Designing a minibinder against the CI repressor

The target is the CI repressor: MAATPYHDWYLAEWLETLRLKQADLARLTDWDKRKVSHLVSGKQPYRRDEVNEAAFALNIQPFELLMPPERAMALRQLYASSLTIAAETQSPYVAEPPADPISTIRKSA

The starting binder is: SMDAMLDILFLPEVNLLDKYGISDSATIADMADRRAERVVQKEFPGLSPGEKRRMHAEIKQQLIAKIKAKLRERARARNQ

Predicted complex (target, then binder):
């Protein structure tokens, strides 16, 4: 286990949680097996592009790689709860479940 | 064949949801939305933007249904 003085990533934990093997990550990113092994073990420091590429391969947000999967999922549930509350306050007389969260345009955020 | 492709691709999302006991529709829809976007980008890159939006919406709805069904299946297996 390598100790770092800076924020570390949780690539190994995400693979385990998603039940994906290092070979799956290699195939999805087109990284060779040695690079995957070194990034997962922490023998090689990760770069911004590798955070983006790994996140895309795992179908998670890049910032989620920088937190334990448990915390990322708690945040997703908190976000989902806020959307449900907002929808319910806008349509108090119609008892229908939210169909889908509408993709938000992030230009003002 | 799309149904068969999606049957393979959604399992990581189910594993994540199942591990943390998450079944709320909004979270499932958000995860399905992201997977649908990736499928459209990878498997249907030649579609027009309008066609991509329609394909994305169709794939998303199929994924939501598959994820919910698989979670129910796994919950029943645990009760046996």
């Amino acid at each position: 286990m390598a100790a770092t003085p800076y924020h570390d990533w949780y690539l190994a934990e995400w693979l385990e949680t998603l039940r994906l093997k290092q070979a799956d990550l290699a195939r999805l990113t087109d990284w060779d097996k040695r690079k995957v092994s070194h990034l997962v073990s922490g023998k090689q420091p990760y770069r911004r592009d590798e955070v983006n590429e790994a996140a895309f391969a795992l179908n998670i947000q890049p910032f989620e790689l920088l937190m334990p999967p448990e915390r990322a999922m708690a945040l997703r549930q908190l976000y989902a709860s806020s959307l449900t509350i907002a929808a319910e306050t806008q349509s108090p007389y119609v008892a229908e479940p939210p169909a889908d969260p509408i993709s938000t345009i992030r230009k003002s955020a | 064949s799309m149904d068969a492709m999606l049957d393979i691709l959604f399992l990581p999302e189910v594993n994540l949801l199942d591990k943390y006991g998450i079944s709320d529709s909004a979270t499932i829809a958000d995860m399905a939305d992201r997977r649908a976007e990736r499928v459209v980008q990878k498997e249907f890159p030649g579609l027009s933007p309008g066609e991509k939006r329609r394909m994305h919406a169709e794939i998303k709805q199929q994924l939501i249904a598959k994820i919910k069904a698989k979670l129910r299946e796994r919950a029943r297996a645990r009760n046996q």

All structures and binding outcomes here are computed predictions, not laboratory measurements.

Trial 1. We begin with R35Q and R38Y in the binder's second helix, and predicted affinity falls. Both arginines originally lie against target N59, and R38 also hydrogen-bonds to N59 and the F56 backbone. Without them, the binder has no reliable placement. Their long, hydrogen-bonding side chains may matter, though we cannot separate the two. The starting design remains the current lead.

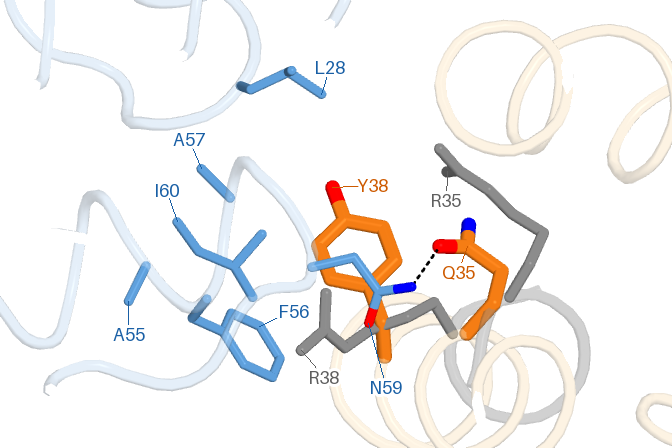
R35Q and R38Y near target F56 and N59, with old side chains gray, new ones orange and target residues blue. The close-ups each come from a single predicted structure, whose polar contacts are dashed; the description keeps to bonds found in a majority of the models.

Trial 2. Next come E13K and R38Q, and predicted affinity falls. Binder E13, in the first helix, hydrogen-bonds to target N59, so both replacements remove partners of that asparagine. One reverses a charge and the other removes one. No dependable pose emerges, and either could be responsible.

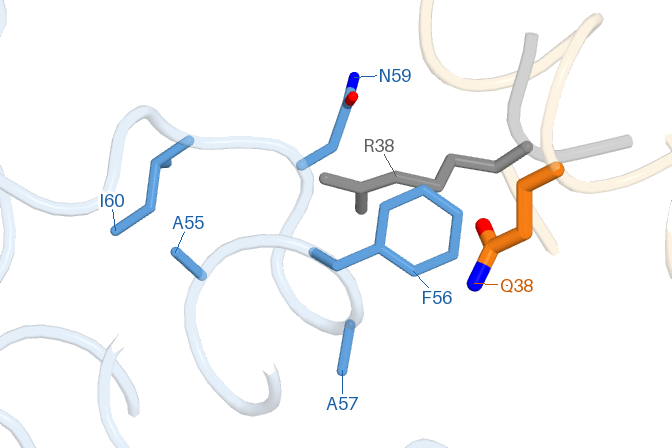
R38Q near target F56 and N59.

Trial 3. With K60A, in the third helix, predicted affinity rises. Neither side chain keeps contact with the target, so the effect is presumably indirect. The binder shifts, bringing its P12 against target L20 while its loop residues I22 and D24 leave target Q77. This design becomes the current lead.

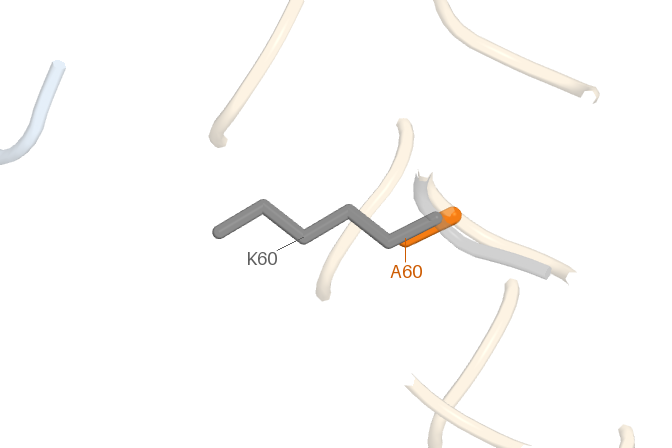
K60A, with the old binder overlaid on the new pose and no target residue close enough to draw.

Trial 4. We try I8K in the first helix, and predicted affinity falls. The isoleucine rests against target R27, while the lysine finds no stable partner. A positive charge is plausibly unwelcome beside an arginine. The binder also moves, and its P12 loses target L20.

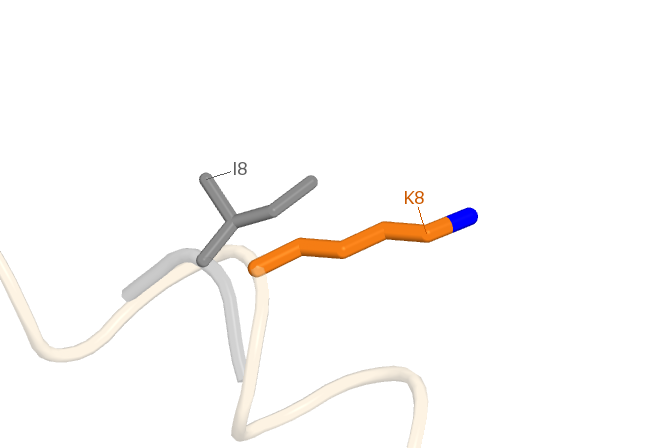
I8K, with the old binder overlaid on the new pose and no target residue within drawing range.

Trial 5. The replacement is P12V, and predicted affinity falls. In the first helix, proline sits against target L18 and L20. Valine keeps these and adds L58, so the contacts do not explain the loss. Perhaps proline's rigid ring shapes the helix in a useful way.

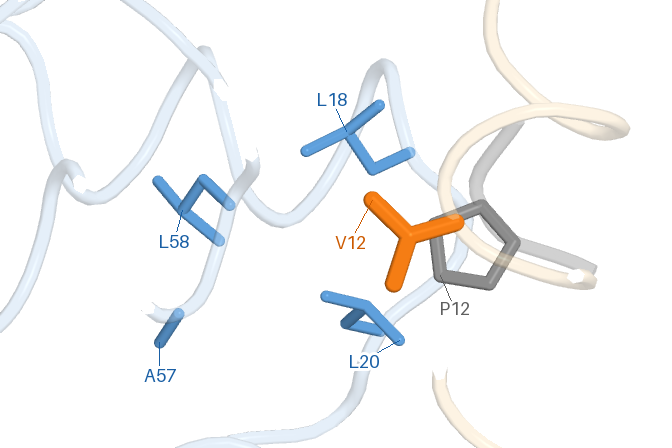
P12V among target L18, L20, A57 and L58.

Trial 6. Pairing N15D with R38S makes predicted affinity fall sharply. Binder N15, in the first helix, hydrogen-bonds to the backbone of target L18, and binder R38 leans on target F56. Aspartate lacks asparagine's hydrogen-bond donor, and serine has little reach. The pose becomes uncertain, and we cannot apportion the damage.

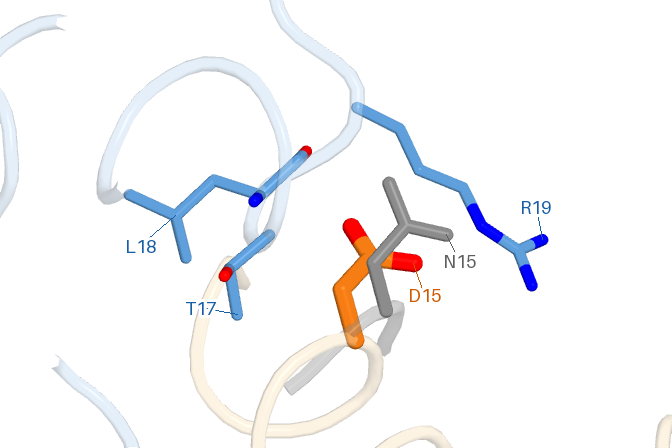
N15D beside target T17, L18 and R19.

Trial 7. A26L and D30G change the second helix, and predicted affinity falls steeply. Neither original residue holds a steady contact. The leucine now meets target A80, and the glycine just grazes target I105, while binder E13 stops packing against target N59. Glycine may destabilize the helix, but it is not tested alone.

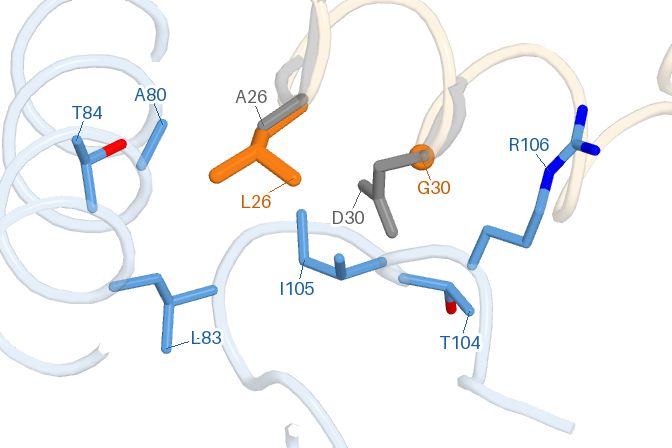
A26L and D30G near target A80, L83 and I105, with the old binder overlaid on the new pose.

Trial 8. Now we make M55K in the third helix, and predicted affinity falls. Neither methionine nor lysine engages the target, so there is no direct explanation. The pose shifts, with binder Y20 gaining target T17 and P69 while binder P12 leaves target L20. The current lead still carries only K60A.

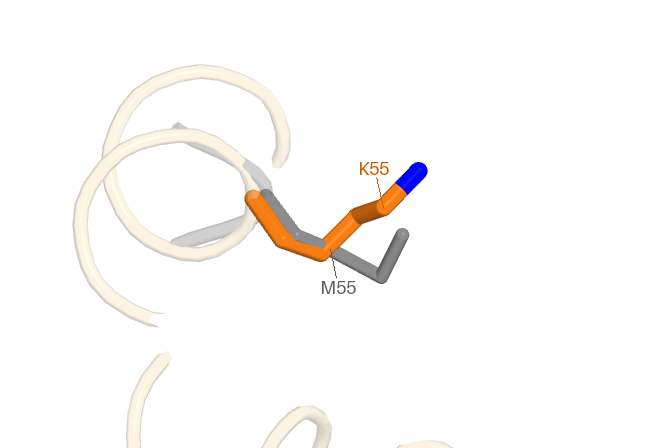
M55K, with the old binder overlaid on the new pose and no target residue near enough to show.

Trial 9. F10L in the first helix comes with Q62R in the third, and predicted affinity rises substantially. Neither position has a lasting target contact, before or after. Elsewhere, binder P12 trades target L18 for L58, and binder R34 gains a hydrogen bond to target N59. The pair may adjust how the helices sit, though neither can take sole credit. Both join the current lead.

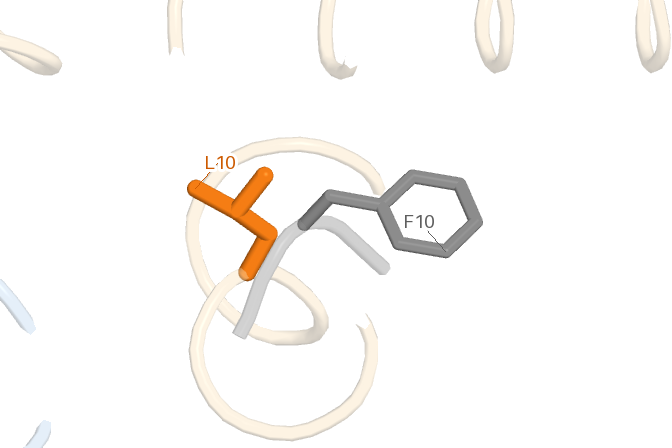
F10L, with no target residue close enough to draw.

Trial 10. We combine N15Y and D18M in the first helix, and predicted affinity falls a long way. Tyrosine lies against target R19, giving up asparagine's hydrogen bond to the target L18 backbone. Binder position 18 has no steady partner either way. The binder shifts, pulling P12 off target L20 and L58. The bulky ring is a likely cause, though D18M may contribute.

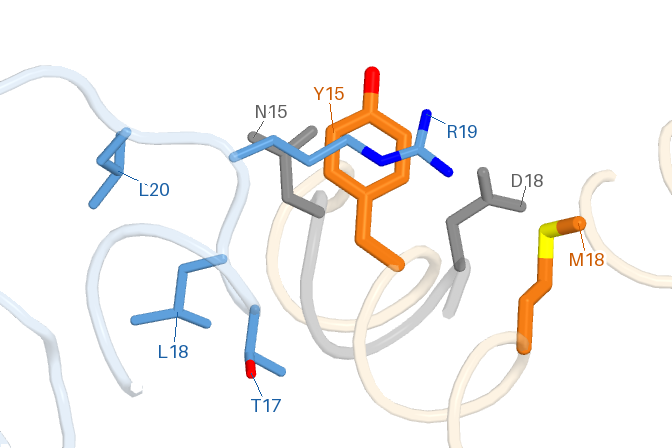
N15Y and D18M near target T17, L18, R19 and L20.

Trial 11. For K19R, also in the first helix, predicted affinity falls sharply. Lysine rests on target T17, whereas arginine forms a salt bridge with target E16. The pose shifts, and binder P12 loses target L58 while the binder's M31 backbone loses its hydrogen bond to target N59. The new ion pair may draw the binder out of a better arrangement.

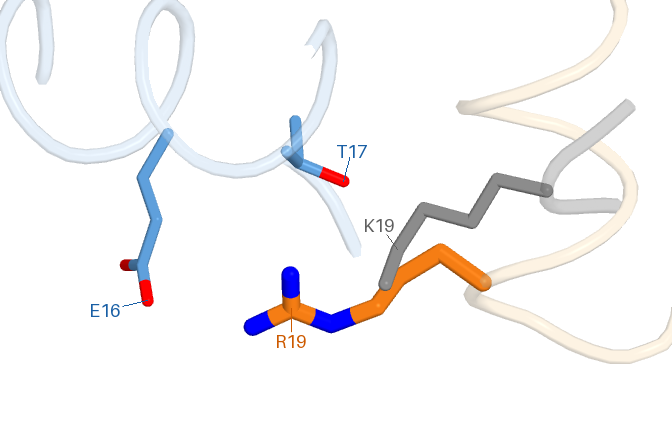
K19R beside target E16 and T17.

Trial 12. Here N15D is made alone, and predicted affinity falls steeply. Aspartate touches target R19 but loses the hydrogen bond to the target L18 backbone, and binder P12 again slips off target L20 and L58. Since aspartate is about the size of asparagine, this suggests that the position needs the amide, which can donate to a backbone carbonyl.

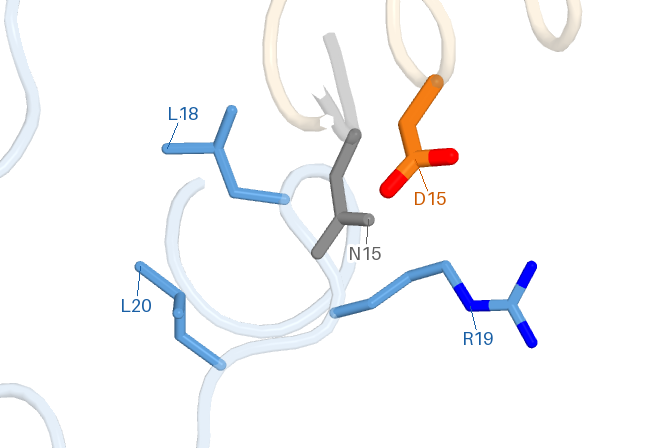
N15D near target L18, R19 and L20.

Trial 13. We return to M55K, now alongside F10L and Q62R, and predicted affinity rises. Position 55 still has no steady target contact, so the interface offers no explanation. The contrast with trial 8 shows that a replacement's effect can depend on the rest of the binder. M55K enters the current lead.

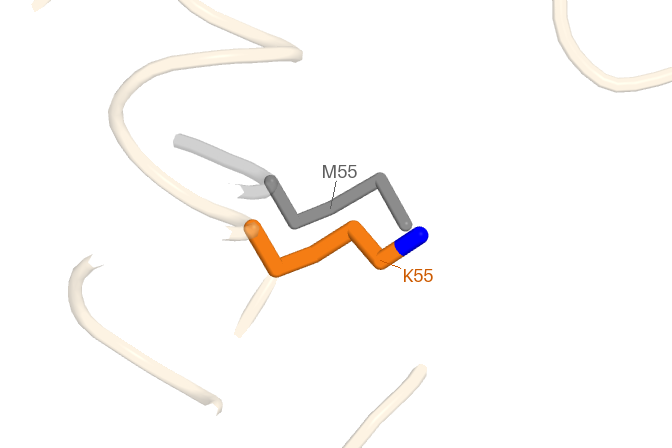
M55K, with no target residue within drawing range.

Trial 14. With E13R, predicted affinity falls markedly. The glutamate both touches and hydrogen-bonds to target N59, while the arginine variant cannot be placed with confidence. Arginine's side chain donates hydrogen bonds but cannot accept them, and an acceptor is probably what the N59 amide needs here.

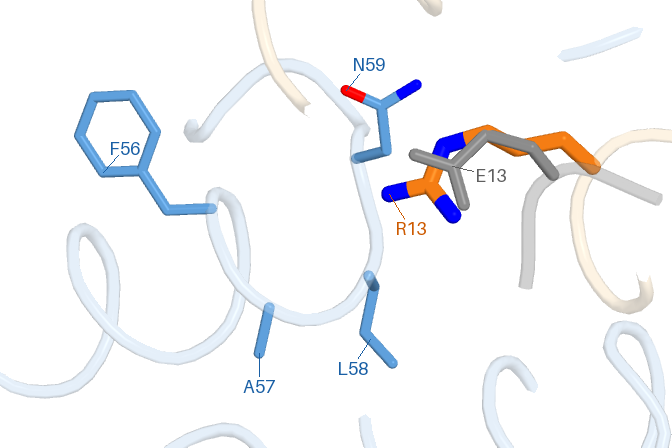
E13R near target F56, A57, L58 and N59.

Trial 15. I8V and L11E alter the first helix together, and predicted affinity falls heavily. Binder I8 rests on target R27 and binder L11 on target L20, and neither new side chain keeps a contact. The pose moves, taking binder P12 away from target L28 and L58. Valine may be too short, and glutamate is a poor match for leucine, but their effects are not separated.

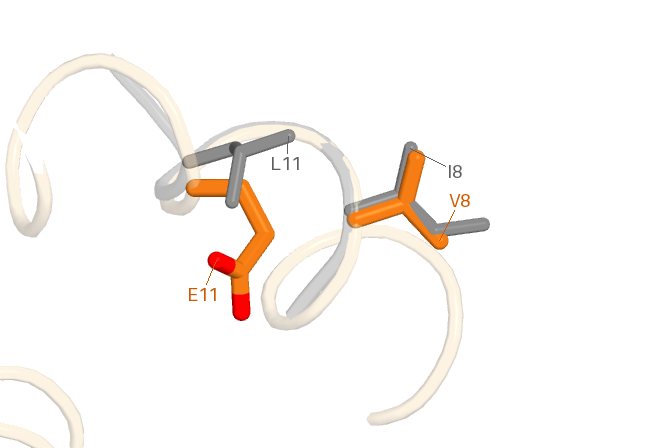
I8V and L11E, with the old binder overlaid on the new pose and no target residue close enough to draw.

Trial 16. We make L16Y in the first helix, and predicted affinity falls sharply. Leucine nestles against target L18 and M73. Tyrosine keeps both and adds a hydrogen bond to target R76, so the contacts alone do not account for the result. Its larger, flat ring may fit this hydrophobic patch less well.

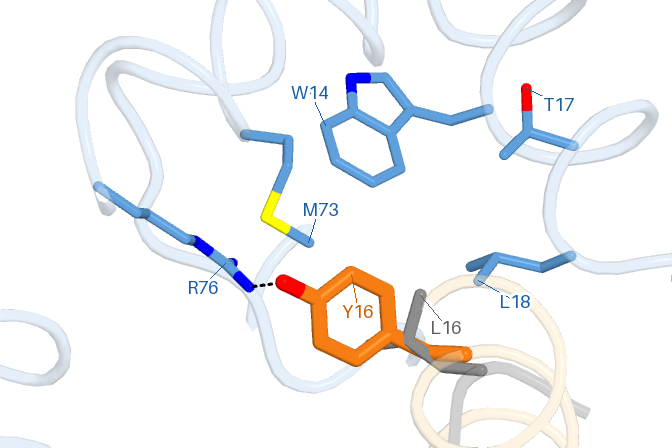
L16Y among target W14, L18, M73 and R76.

Trial 17. The replacement is E13H, and predicted affinity falls greatly. With glutamate's hydrogen bond to target N59 gone, no reliable pose is found. Histidine can accept a hydrogen bond, so its failure alongside arginine suggests that glutamate's negative charge or geometry matters too.

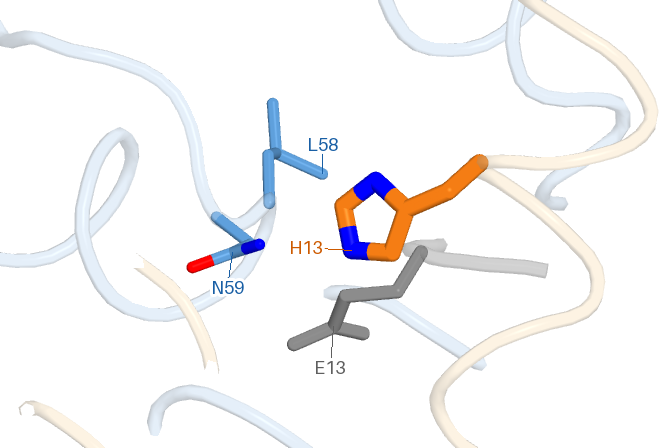
E13H beside target L58 and N59.

The best design is the current lead from trial 13, carrying F10L, M55K, K60A and Q62R. Its modelled interface is confident, and its predicted affinity is far above that of the start, although none of these replacements steadily touches the target.

Its sequence is: SMDAMLDILLLPEVNLLDKYGISDSATIADMADRRAERVVQKEFPGLSPGEKRRKHAEIAQRLIAKIKAKLRERARARNQ

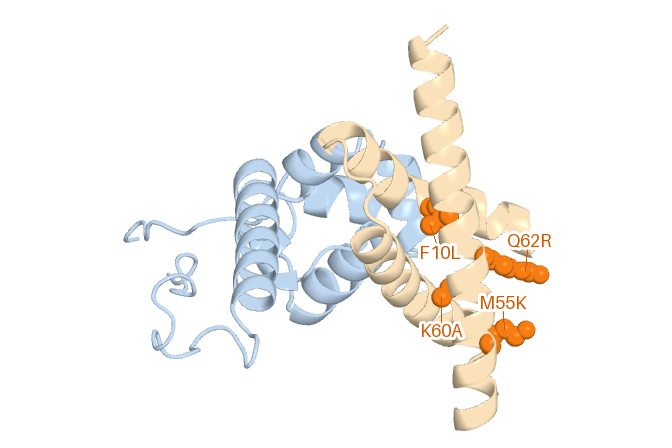
The final complex, with the target pale blue, the binder pale orange and side chains that differ from the start as orange spheres.

So what does this target want? The predictions favor compact, nonpolar side chains along the binder's first helix: I8 against target R27, L11 against L20, P12 against L20, L28 and L58, and L16 against L18 and M73. Binder K19 and Y20 extend this surface to target T17 and M73. They also favor specific polar partners, with glutamate at binder position 13 for target N59 and asparagine at 15 for the target L18 backbone.

On the second helix, the predictions favor long, positive side chains. Binder R34 hydrogen-bonds to target N59, as does the binder's M31 backbone, and R35 bonds to the target backbone at F56 and A57. Binder R38 lies on target F56 and pairs with E53, while binder K42 pairs with target D30. The evidence here is less direct, since R35 and R38 are never replaced alone, and R34 and K42 are never replaced at all.

The predictions argue against lysine at binder position 8, valine at 12, arginine or histidine at 13, aspartate at 15, tyrosine at 16 and arginine at 19. An added contact is no guarantee of higher predicted affinity. The favored approach keeps the interface side chains and varies positions away from the target, judging each replacement in the design that will carry it.